# Mutations of a nanobody against the YurK regulator

The site on YurK, a putative helix-turn-helix transcriptional regulator from Actinomycetes, poses a problem of mixed chemistry. Acidic side chains, a small hydrophobic patch and an arginine lie close together, and much of the surface is loop with exposed backbone. A binder has to cover the nonpolar part while leaving the polar groups with suitable partners. All structures and changes in binding described here come from computation, and none has been measured.

Target sequence: MGDALEGPEPLHKQIAGIMRRRIQDGTYRPNQRVPSESELCDEFDVSRRTVRAAYAILAEEELIVTSPGRGTFVRVPPE

Starting nanobody (VHH) sequence: QVQLQESGGGLVQAGGSLRLSCAASGTIFSSYVFGWYRQAPGKQREWVAGISRRGRAYYADFVKGRFTISRDNAKNTVFLQMNSLKPEDTAVYYCNRWLEGPDDEESPWGKGTQVTVSS

A model of the two together, with the target as the first chain:
């Protein structure tokens, strides 16, 4: 159902789900930069706190990693 | 806590229109994201539409352009304009905040407002 916000789930969980799908379907490849917090705020018209909470979910799931000063990237899966 | 009161429902013929209102009381209405929901007898409550703090609207697929959500932060009110109503739209309609993050808590549900669309 694309990248639109919908349904009763909290917005941070919906954004995390959208980003997870983009990682899983290869829209963002391993070691590729994902959008900044500011870019996601603009895309979804949500607060920075909401985007930060979404990225916290993805980091907890070991899907992304933040490199200070360089941005946030898709984590390379362990083999 | 946000207290919510829905109004504007009623009985209409198929193809008709209704405008629902949701009056919210509380100190931070403009900081909340809101949604409209509906529950038909024997069914689970389902999300209909949502609106961001700055007025960006989102809709469930079944709406298909027939409904318009809006808000007036000066009046602490959320609206749902429903056009081209169908019997399938018959339900009790509720508003509530749309949760954004892990620290947000659900508000108590109001009594809702009954919408009945006759064929």
């Amino acid at each position: 159902m694309g990248d639109a916000l919908e349904g009763p789930e909290p917005l941070h969980k919906q954004i995390a789900g959208i980003m997870r799908r983009r990682i899983q379907d290869g829209t963002y490849r391993p070691n590729q930069r994902v959008p900044s917090e500011s870019e996601l705020c603009d895309e979804f018209d949500v607060s920075r706190r909401t985007v930060r909470a979404a990225y916290a979910i993805l980091a907890e799931e070991e899907l992304i990693v933040t490199s200070p000063g360089r941005g946030t990237f898709v984590r390379v899966p362990p083999e | 806590q946000v207290q919510l009161q829905e109004s504007g429902g009623g009985l209409v013929q198929a193809g008709g229109s209704l405008r629902l209102s949701c009056a919210a009381s509380g100190t931070i209405f403009s900081s909340y994201v809101f949604g409209w929901y509906r529950q038909a007898p024997g069914k689970q409550r389902e999300w209909v539409a949502g609106i961001s703090r700055r007025g960006r609207a989102y809709y469930a697929d079944f709406v298909k352009g027939r409904f318009t959500i809006s808000r007036d932060n000066a009046k602490n009110t959320v609206f749902l304009q429903m056009n081209s109503l169908k019997p399938e739209d018959t339900a009790v309609y509720y508003c509530n905040r749309w949760l954004e993050g892990p620290d947000d808590e659900e508000s108590p549900w109001g009594k809702g407002t009954q919408v009945t669309v006759s064929s």

Residues are numbered sequentially along each chain, without an antibody numbering scheme. In the starting model, the binder's CDR2 gathers around target D45, while framework W47 lies against target E6, G7 and P8. CDR1 contacts target L11 through V33. CDR3 forms backbone hydrogen bonds with target L11 and H12 and reaches target R49 and T50. Every mutation is in the binder, and each mutant is built from and compared with the incumbent, the best design up to that point.

## G101→N

As for G101→N, the binder is predicted to end up binding worse. G101, in CDR3, only grazes target H12. Asparagine adds a polar side chain and restricts the backbone, but the mutant has no reliable modelled pose, so the cause of the loss is unresolved. The starting design remains the incumbent.

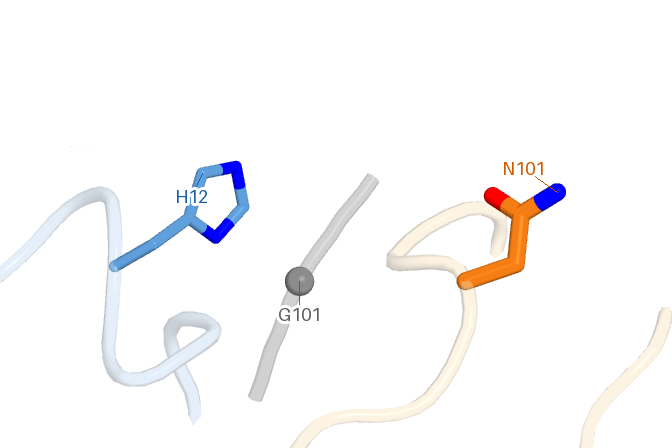
G101→N is shown near target H12 with the mutant laid onto the earlier design's pose, the old side chain in gray, the new one in orange and target residues in blue. Throughout, dashed lines are the polar contacts of just the one model drawn; the description keeps to bonds found in a majority of the models.

## S52→Q and G101→N

Provided S52→Q and G101→N are both present, the binder's hold on the target is expected to loosen. S52, in CDR2, sits against target D45 and hydrogen-bonds to it, and glutamine moves the polar group farther from the backbone. The mutant's placement is uncertain. Since G101→N is unfavorable by itself in this background, the loss cannot be assigned to Q52. The pair is dropped.

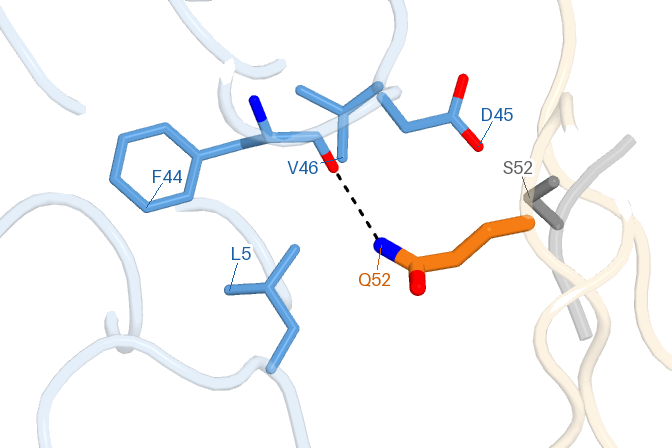
S52→Q is shown with target L5, F44, D45 and V46.

## S52→N

Predicted binding is examined for the S52→N mutant, and the result is a loss relative to the incumbent. Asparagine can donate hydrogen bonds, but its planar amide may not reproduce the bond from the serine hydroxyl to target D45. No dependable pose is available to check this inference, and S52 stays.

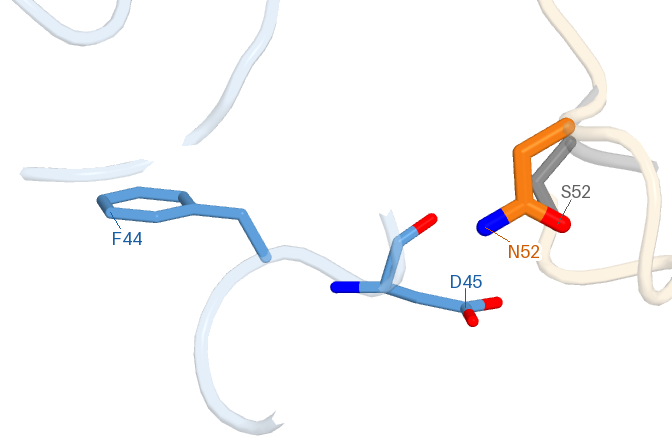
S52→N is shown with target F44 and D45, the mutant laid onto the earlier design's pose.

## R54→Q and L99→Y

Here R54→Q and L99→Y are examined together, and predicted binding is diminished. R54, in CDR2, forms a salt bridge with target D45, which neutral glutamine cannot do. L99, in CDR3, rests on target P10 and pairs its backbone with that of target L11, and tyrosine puts a larger ring in that space. With the pose unsettled, neither mutation can be singled out, and neither is kept.

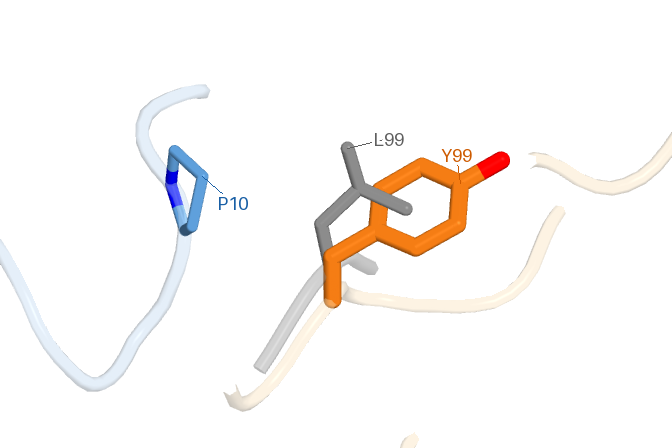
L99→Y is shown with target P10.

## R53→S and Y58→F

With R53→S and Y58→F, the binder is expected to grip the target about the same. Both positions are in CDR2. R53 makes only marginal contact with target S47, while Y58 lies on target L5 and hydrogen-bonds to the backbone of target F44. Phenylalanine keeps the ring without the hydroxyl, suggesting that the hydroxyl is dispensable, although the pose is uncertain and the two effects could cancel. The incumbent stands.

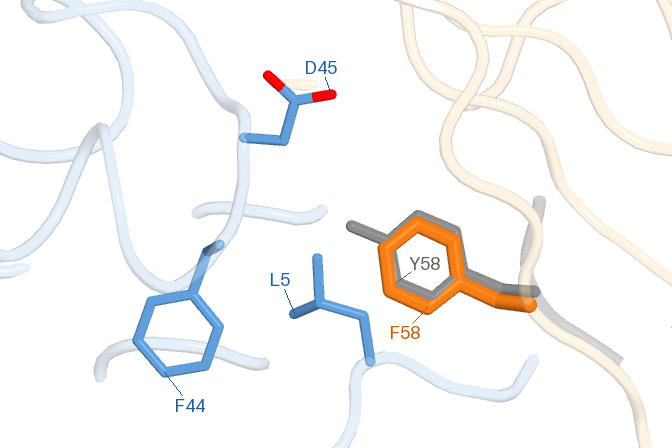
Y58→F is shown with target L5, F44 and D45.

## G101→R

The G101→R mutant is predicted to be a weaker binder than the incumbent. It replaces a glycine that scarcely reaches target H12 with a long, positively charged side chain. Crowding or repulsion from target R49 is plausible, but there is no trustworthy pose to show either. The mutation is discarded.

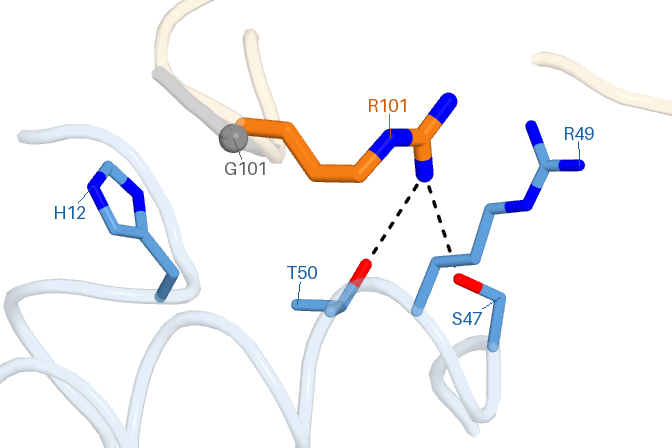
G101→R is shown with target H12, S47, R49 and T50.

## R54→G and G101→F

As for R54→G with G101→F, the binder ends up worse in predicted binding. Glycine removes the side chain that pairs with target D45, and phenylalanine adds a bulky ring near target H12. The mutant cannot be placed with confidence, and the two effects are not separable. Both mutations are dropped.

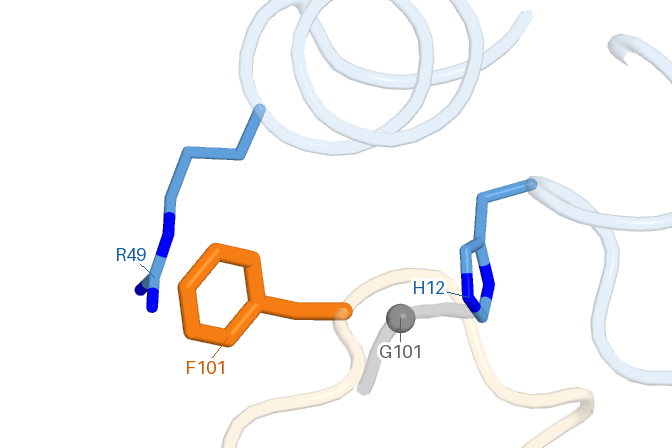
G101→F is shown with target H12 and R49.

## R53→F

Provided R53→F is the only change, predicted binding holds at about its previous level. R53 merely brushes target S47, so exchanging its charge for an aromatic ring probably gives up little. No well-defined pose emerges to show a new contact, and the starting design is still the incumbent.

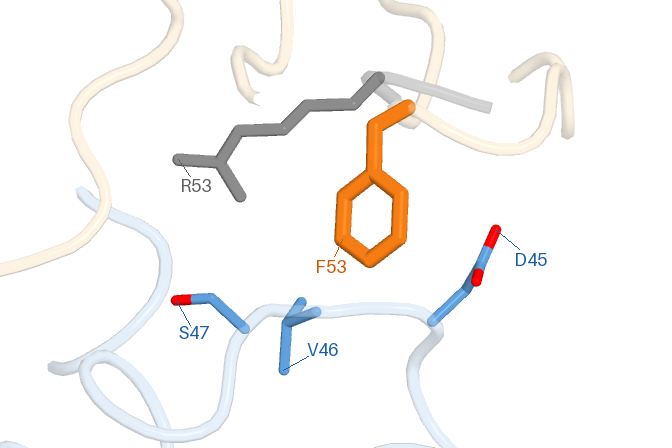
R53→F is shown with target D45, V46 and S47.

## V33→F and D103→Y

Predicted binding is examined for the mutant carrying V33→F and D103→Y, and the result is a gain over the incumbent. In CDR1, V33 contacts only target L11, whereas F33 also reaches target D45 and V46, spanning two segments of the site. In CDR3, D103 hardly meets target R49, whereas Y103 packs against it, as aromatic rings often do with arginine. Binder E100 also gains a backbone hydrogen bond with target L11.

Fuller packing is a likely explanation, though neither mutation is tested alone. Both are carried forward in the new incumbent.

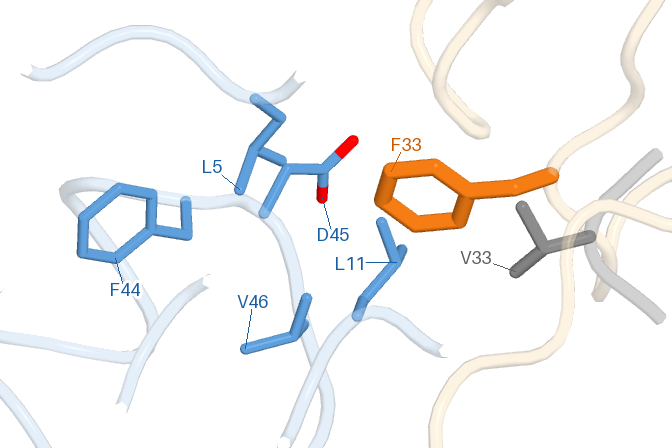
V33→F is shown with target L5, L11, F44, D45 and V46.

## R54→N

Here R54→N is examined, and predicted binding is essentially unaffected. In the new incumbent, R54 engages target D45 through packing, a salt bridge and a hydrogen bond from its own backbone. N54 loses the charge pairing but still touches and hydrogen-bonds to that aspartate. The salt bridge appears to add little, perhaps because water competes for both charges. R54 is retained.

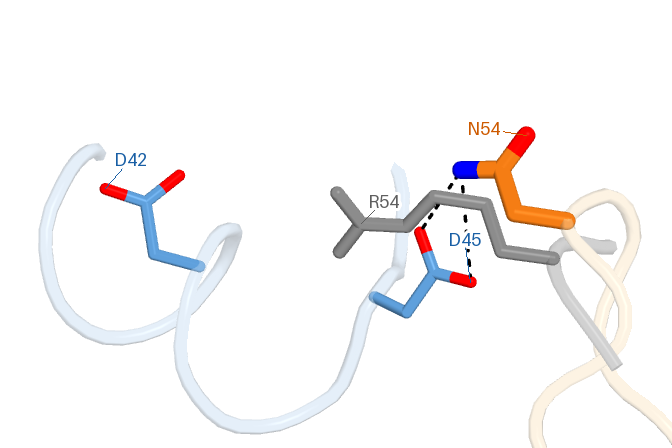
R54→N is shown with target D42 and D45.

## R54→E and P102→L

With R54→E and P102→L, the binder is predicted to grip the target far worse. Glutamate puts a negative charge where arginine pairs with target D45. Leucine replaces a CDR3 proline that rests against target H12 and A53 and constrains the loop. Repulsion and altered loop shape are both reasonable explanations, but the mutant lacks a credible pose and neither change is isolated. The pair is rejected.

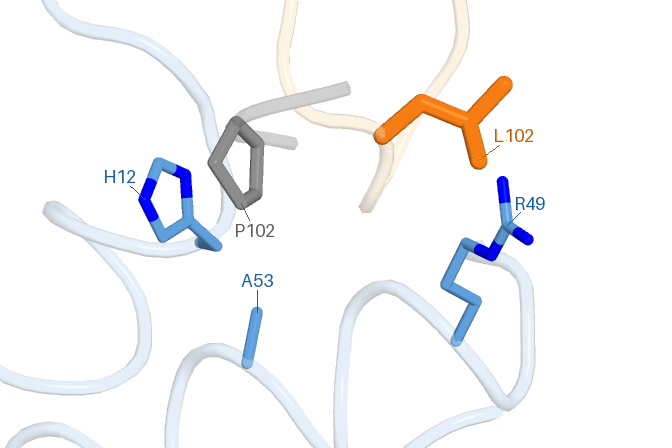
P102→L is shown with target H12, R49 and A53, the mutant laid onto the earlier design's pose.

## R54→V

The R54→V mutant is modelled as neither stronger nor weaker than the incumbent. Valine has no polar side-chain group, yet V54 still packs against target D45 and bonds to it through the binder's backbone. Together with R54→N, this suggests that the position needs no positive charge in this background. The incumbent is unchanged.

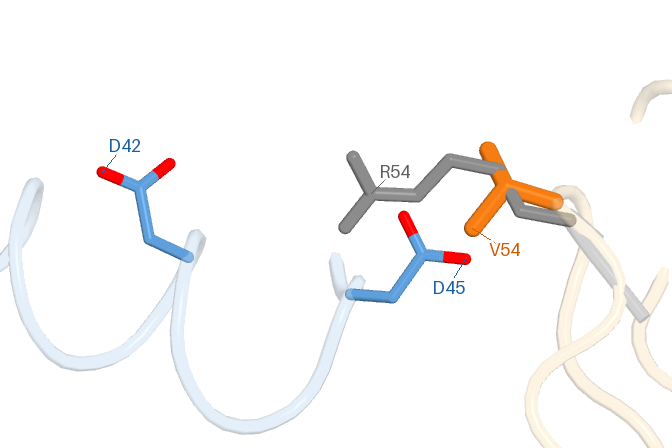
R54→V is shown with target D42 and D45.

## R53→K and L99→M

As for R53→K with L99→M, the binder is expected to bind about as well as before. In this incumbent, R53 forms a salt bridge with target D45 and a hydrogen bond to its backbone. K53 instead bonds to that aspartate through its own backbone. M99 preserves both the contact with target P10 and the backbone pairing with target L11, as suits a flexible hydrophobic substitute for leucine. Neither mutation is adopted.

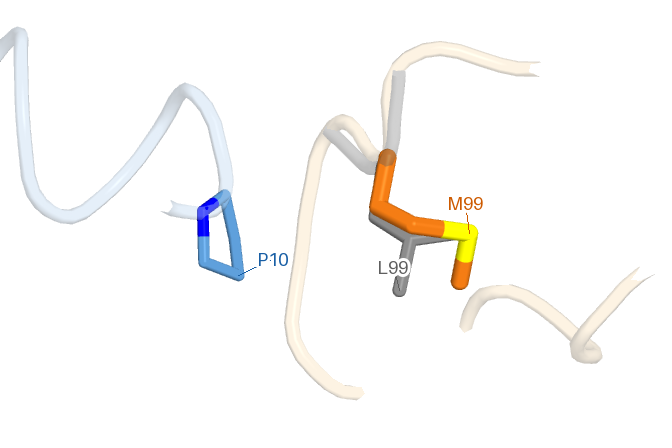
L99→M is shown with target P10.

## F33→K and Y58→W

Provided F33→K and Y58→W are both present, the predicted hold on the target loosens greatly. Lysine introduces a charge where F33 covers target L11, D45 and V46, a partly hydrophobic surface. Tryptophan enlarges the ring that lies on target L5. Lost packing or crowding could each be responsible, and no reliable pose distinguishes them. F33 and Y58 stay.

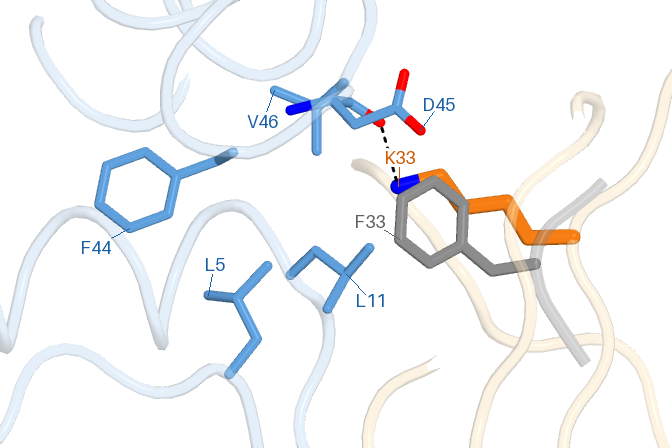
F33→K is shown with target L5, L11, F44, D45 and V46.

## W98→M

Predicted binding is examined for the W98→M mutant, and the result is parity with the incumbent. W98, in CDR3, lies against target L5, E6 and L11 and hydrogen-bonds to the backbone of target G7. M98 only skims target G7 and L11. The contacts do not explain why so much can be given up at so little cost. W98 is kept.

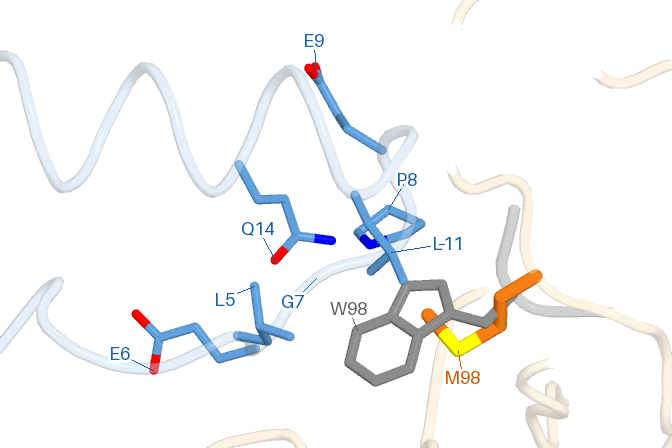
W98→M is shown with target L5, E6, G7, P8, E9, L11 and Q14.

## S52→Q

Here S52→Q is examined alone, and predicted binding is greatly enhanced. S52 touches and hydrogen-bonds to target D45, whereas the longer Q52 bonds to the backbone of target F44. The gain comes even though binder R54 stops packing against target D45 and binder E100 loses a hydrogen bond from its backbone to target H12.

Glutamine may have the reach to secure a backbone group at the end of a target helix, which the shorter asparagine may lack. However, S52→N and the earlier Q52 double mutant were both made without F33 and Y103, so background could also matter. Q52 is carried into the new incumbent.

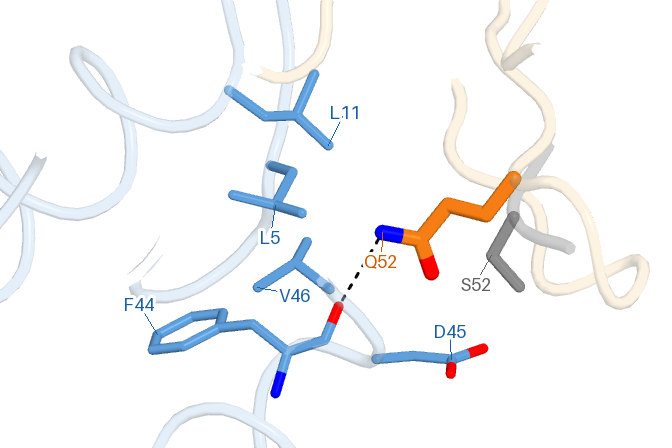
S52→Q is shown with target L5, L11, F44, D45 and V46.

## I28→D and G101→N

With I28→D and G101→N, the binder is predicted to grip the target better. Position 28, in CDR1, has no persistent target contact before or after the mutation. G101 only grazes target H12 and T50, whereas N101 packs against target R49 and T50 and hydrogen-bonds to the threonine. Binder E100 loses its backbone bond with target L11.

The new contacts point toward N101, but an indirect contribution from D28 cannot be excluded. G101→N is unfavorable in the starting design, so any benefit seems to depend on the accompanying mutations. This mutant becomes the incumbent.

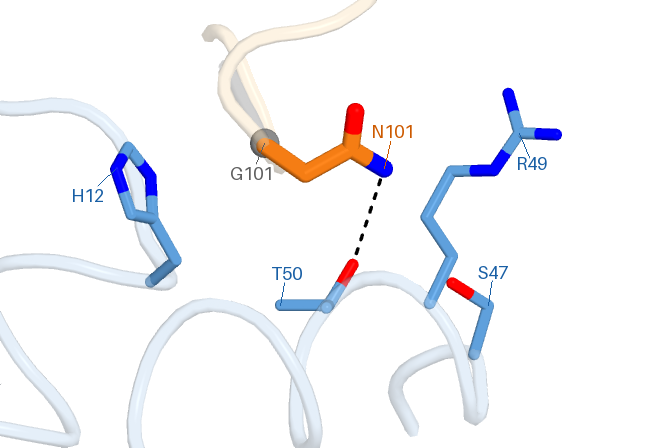
G101→N is shown with target H12, S47, R49 and T50.

## W98→Y

The W98→Y mutant is predicted to be much weaker than the incumbent. W98 contacts target L5 and L11 and bonds to the backbone of target G7, while Y98 keeps only the contact with L11. Binder W47 also loses target G7 and P8, and binder D61 moves away from the like charge of target E6. New contacts from binder F33 to target L5 and D45, and from the backbone of binder R53 to D45, do not compensate.

The target's N-terminal loop appears to lose its seating. Because methionine is tolerated in an earlier background, loss of the indole alone is an incomplete explanation, and tyrosine's shape or the later mutations may matter. W98 stays.

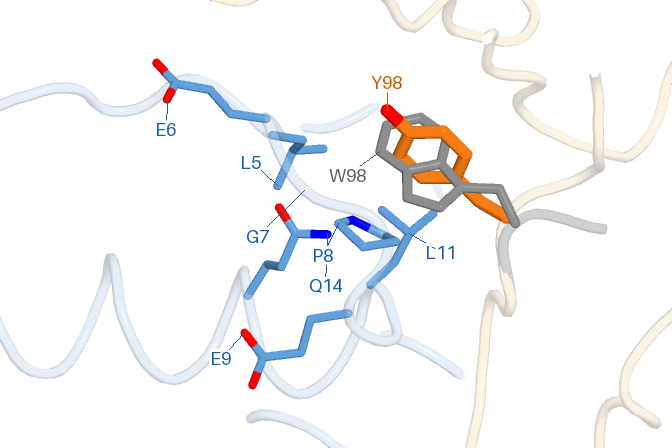
W98→Y is shown with target L5, E6, G7, P8, E9, L11 and Q14.

## The resulting design

The best design carries I28→D, V33→F, S52→Q, G101→N and D103→Y. It is predicted to bind far better than the starting nanobody, and its modelled interface is of moderate confidence.

Final sequence: QVQLQESGGGLVQAGGSLRLSCAASGTDFSSYFFGWYRQAPGKQREWVAGIQRRGRAYYADFVKGRFTISRDNAKNTVFLQMNSLKPEDTAVYYCNRWLENPYDEESPWGKGTQVTVSS

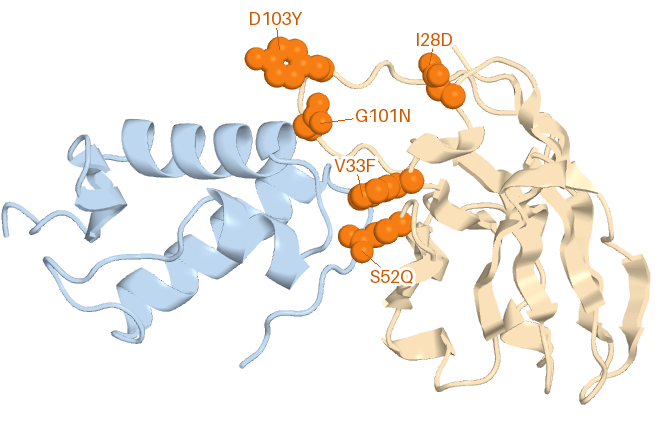
The whole final complex is shown with the target in pale blue, the binder in pale orange and the side chains that differ from the start as orange spheres.

## What the predictions favor at this site

The predictions favor aromatic cover for the target's hydrophobic patch and N-terminal loop. Binder F33 spans target L11 and V46, W98 and Y58 meet target L5, and W47 supports target E6 through P8. For polar contacts, they favor glutamine at binder position 52, reaching the backbone of target F44. Positive charge at binder positions 53 and 54 appears optional despite the nearby target D45.

In CDR3, the favored arrangement has leucine or methionine at 99 against target P10, with L99 and E100 pairing with the backbone of target L11 and H12. Binder E100 also bonds to target S47 and T50, P102 rests on target H12 and A53, and N101 and Y103 meet target R49. W47 and E100 are never mutated, so their importance is inferred from contacts alone, and F33, N101 and Y103 show gains only alongside other mutations.

The predictions argue against tyrosine at binder position 98 and, in the starting background, against asparagine at 52 and arginine or asparagine at 101. The pairs F33→K with Y58→W and R54→E with P102→L are strongly disfavored, and R54→Q with L99→Y and R54→G with G101→F are also best avoided. Overall, they favor close packing and well-placed neutral hydrogen bonds, with each mutation judged in the design that will carry it.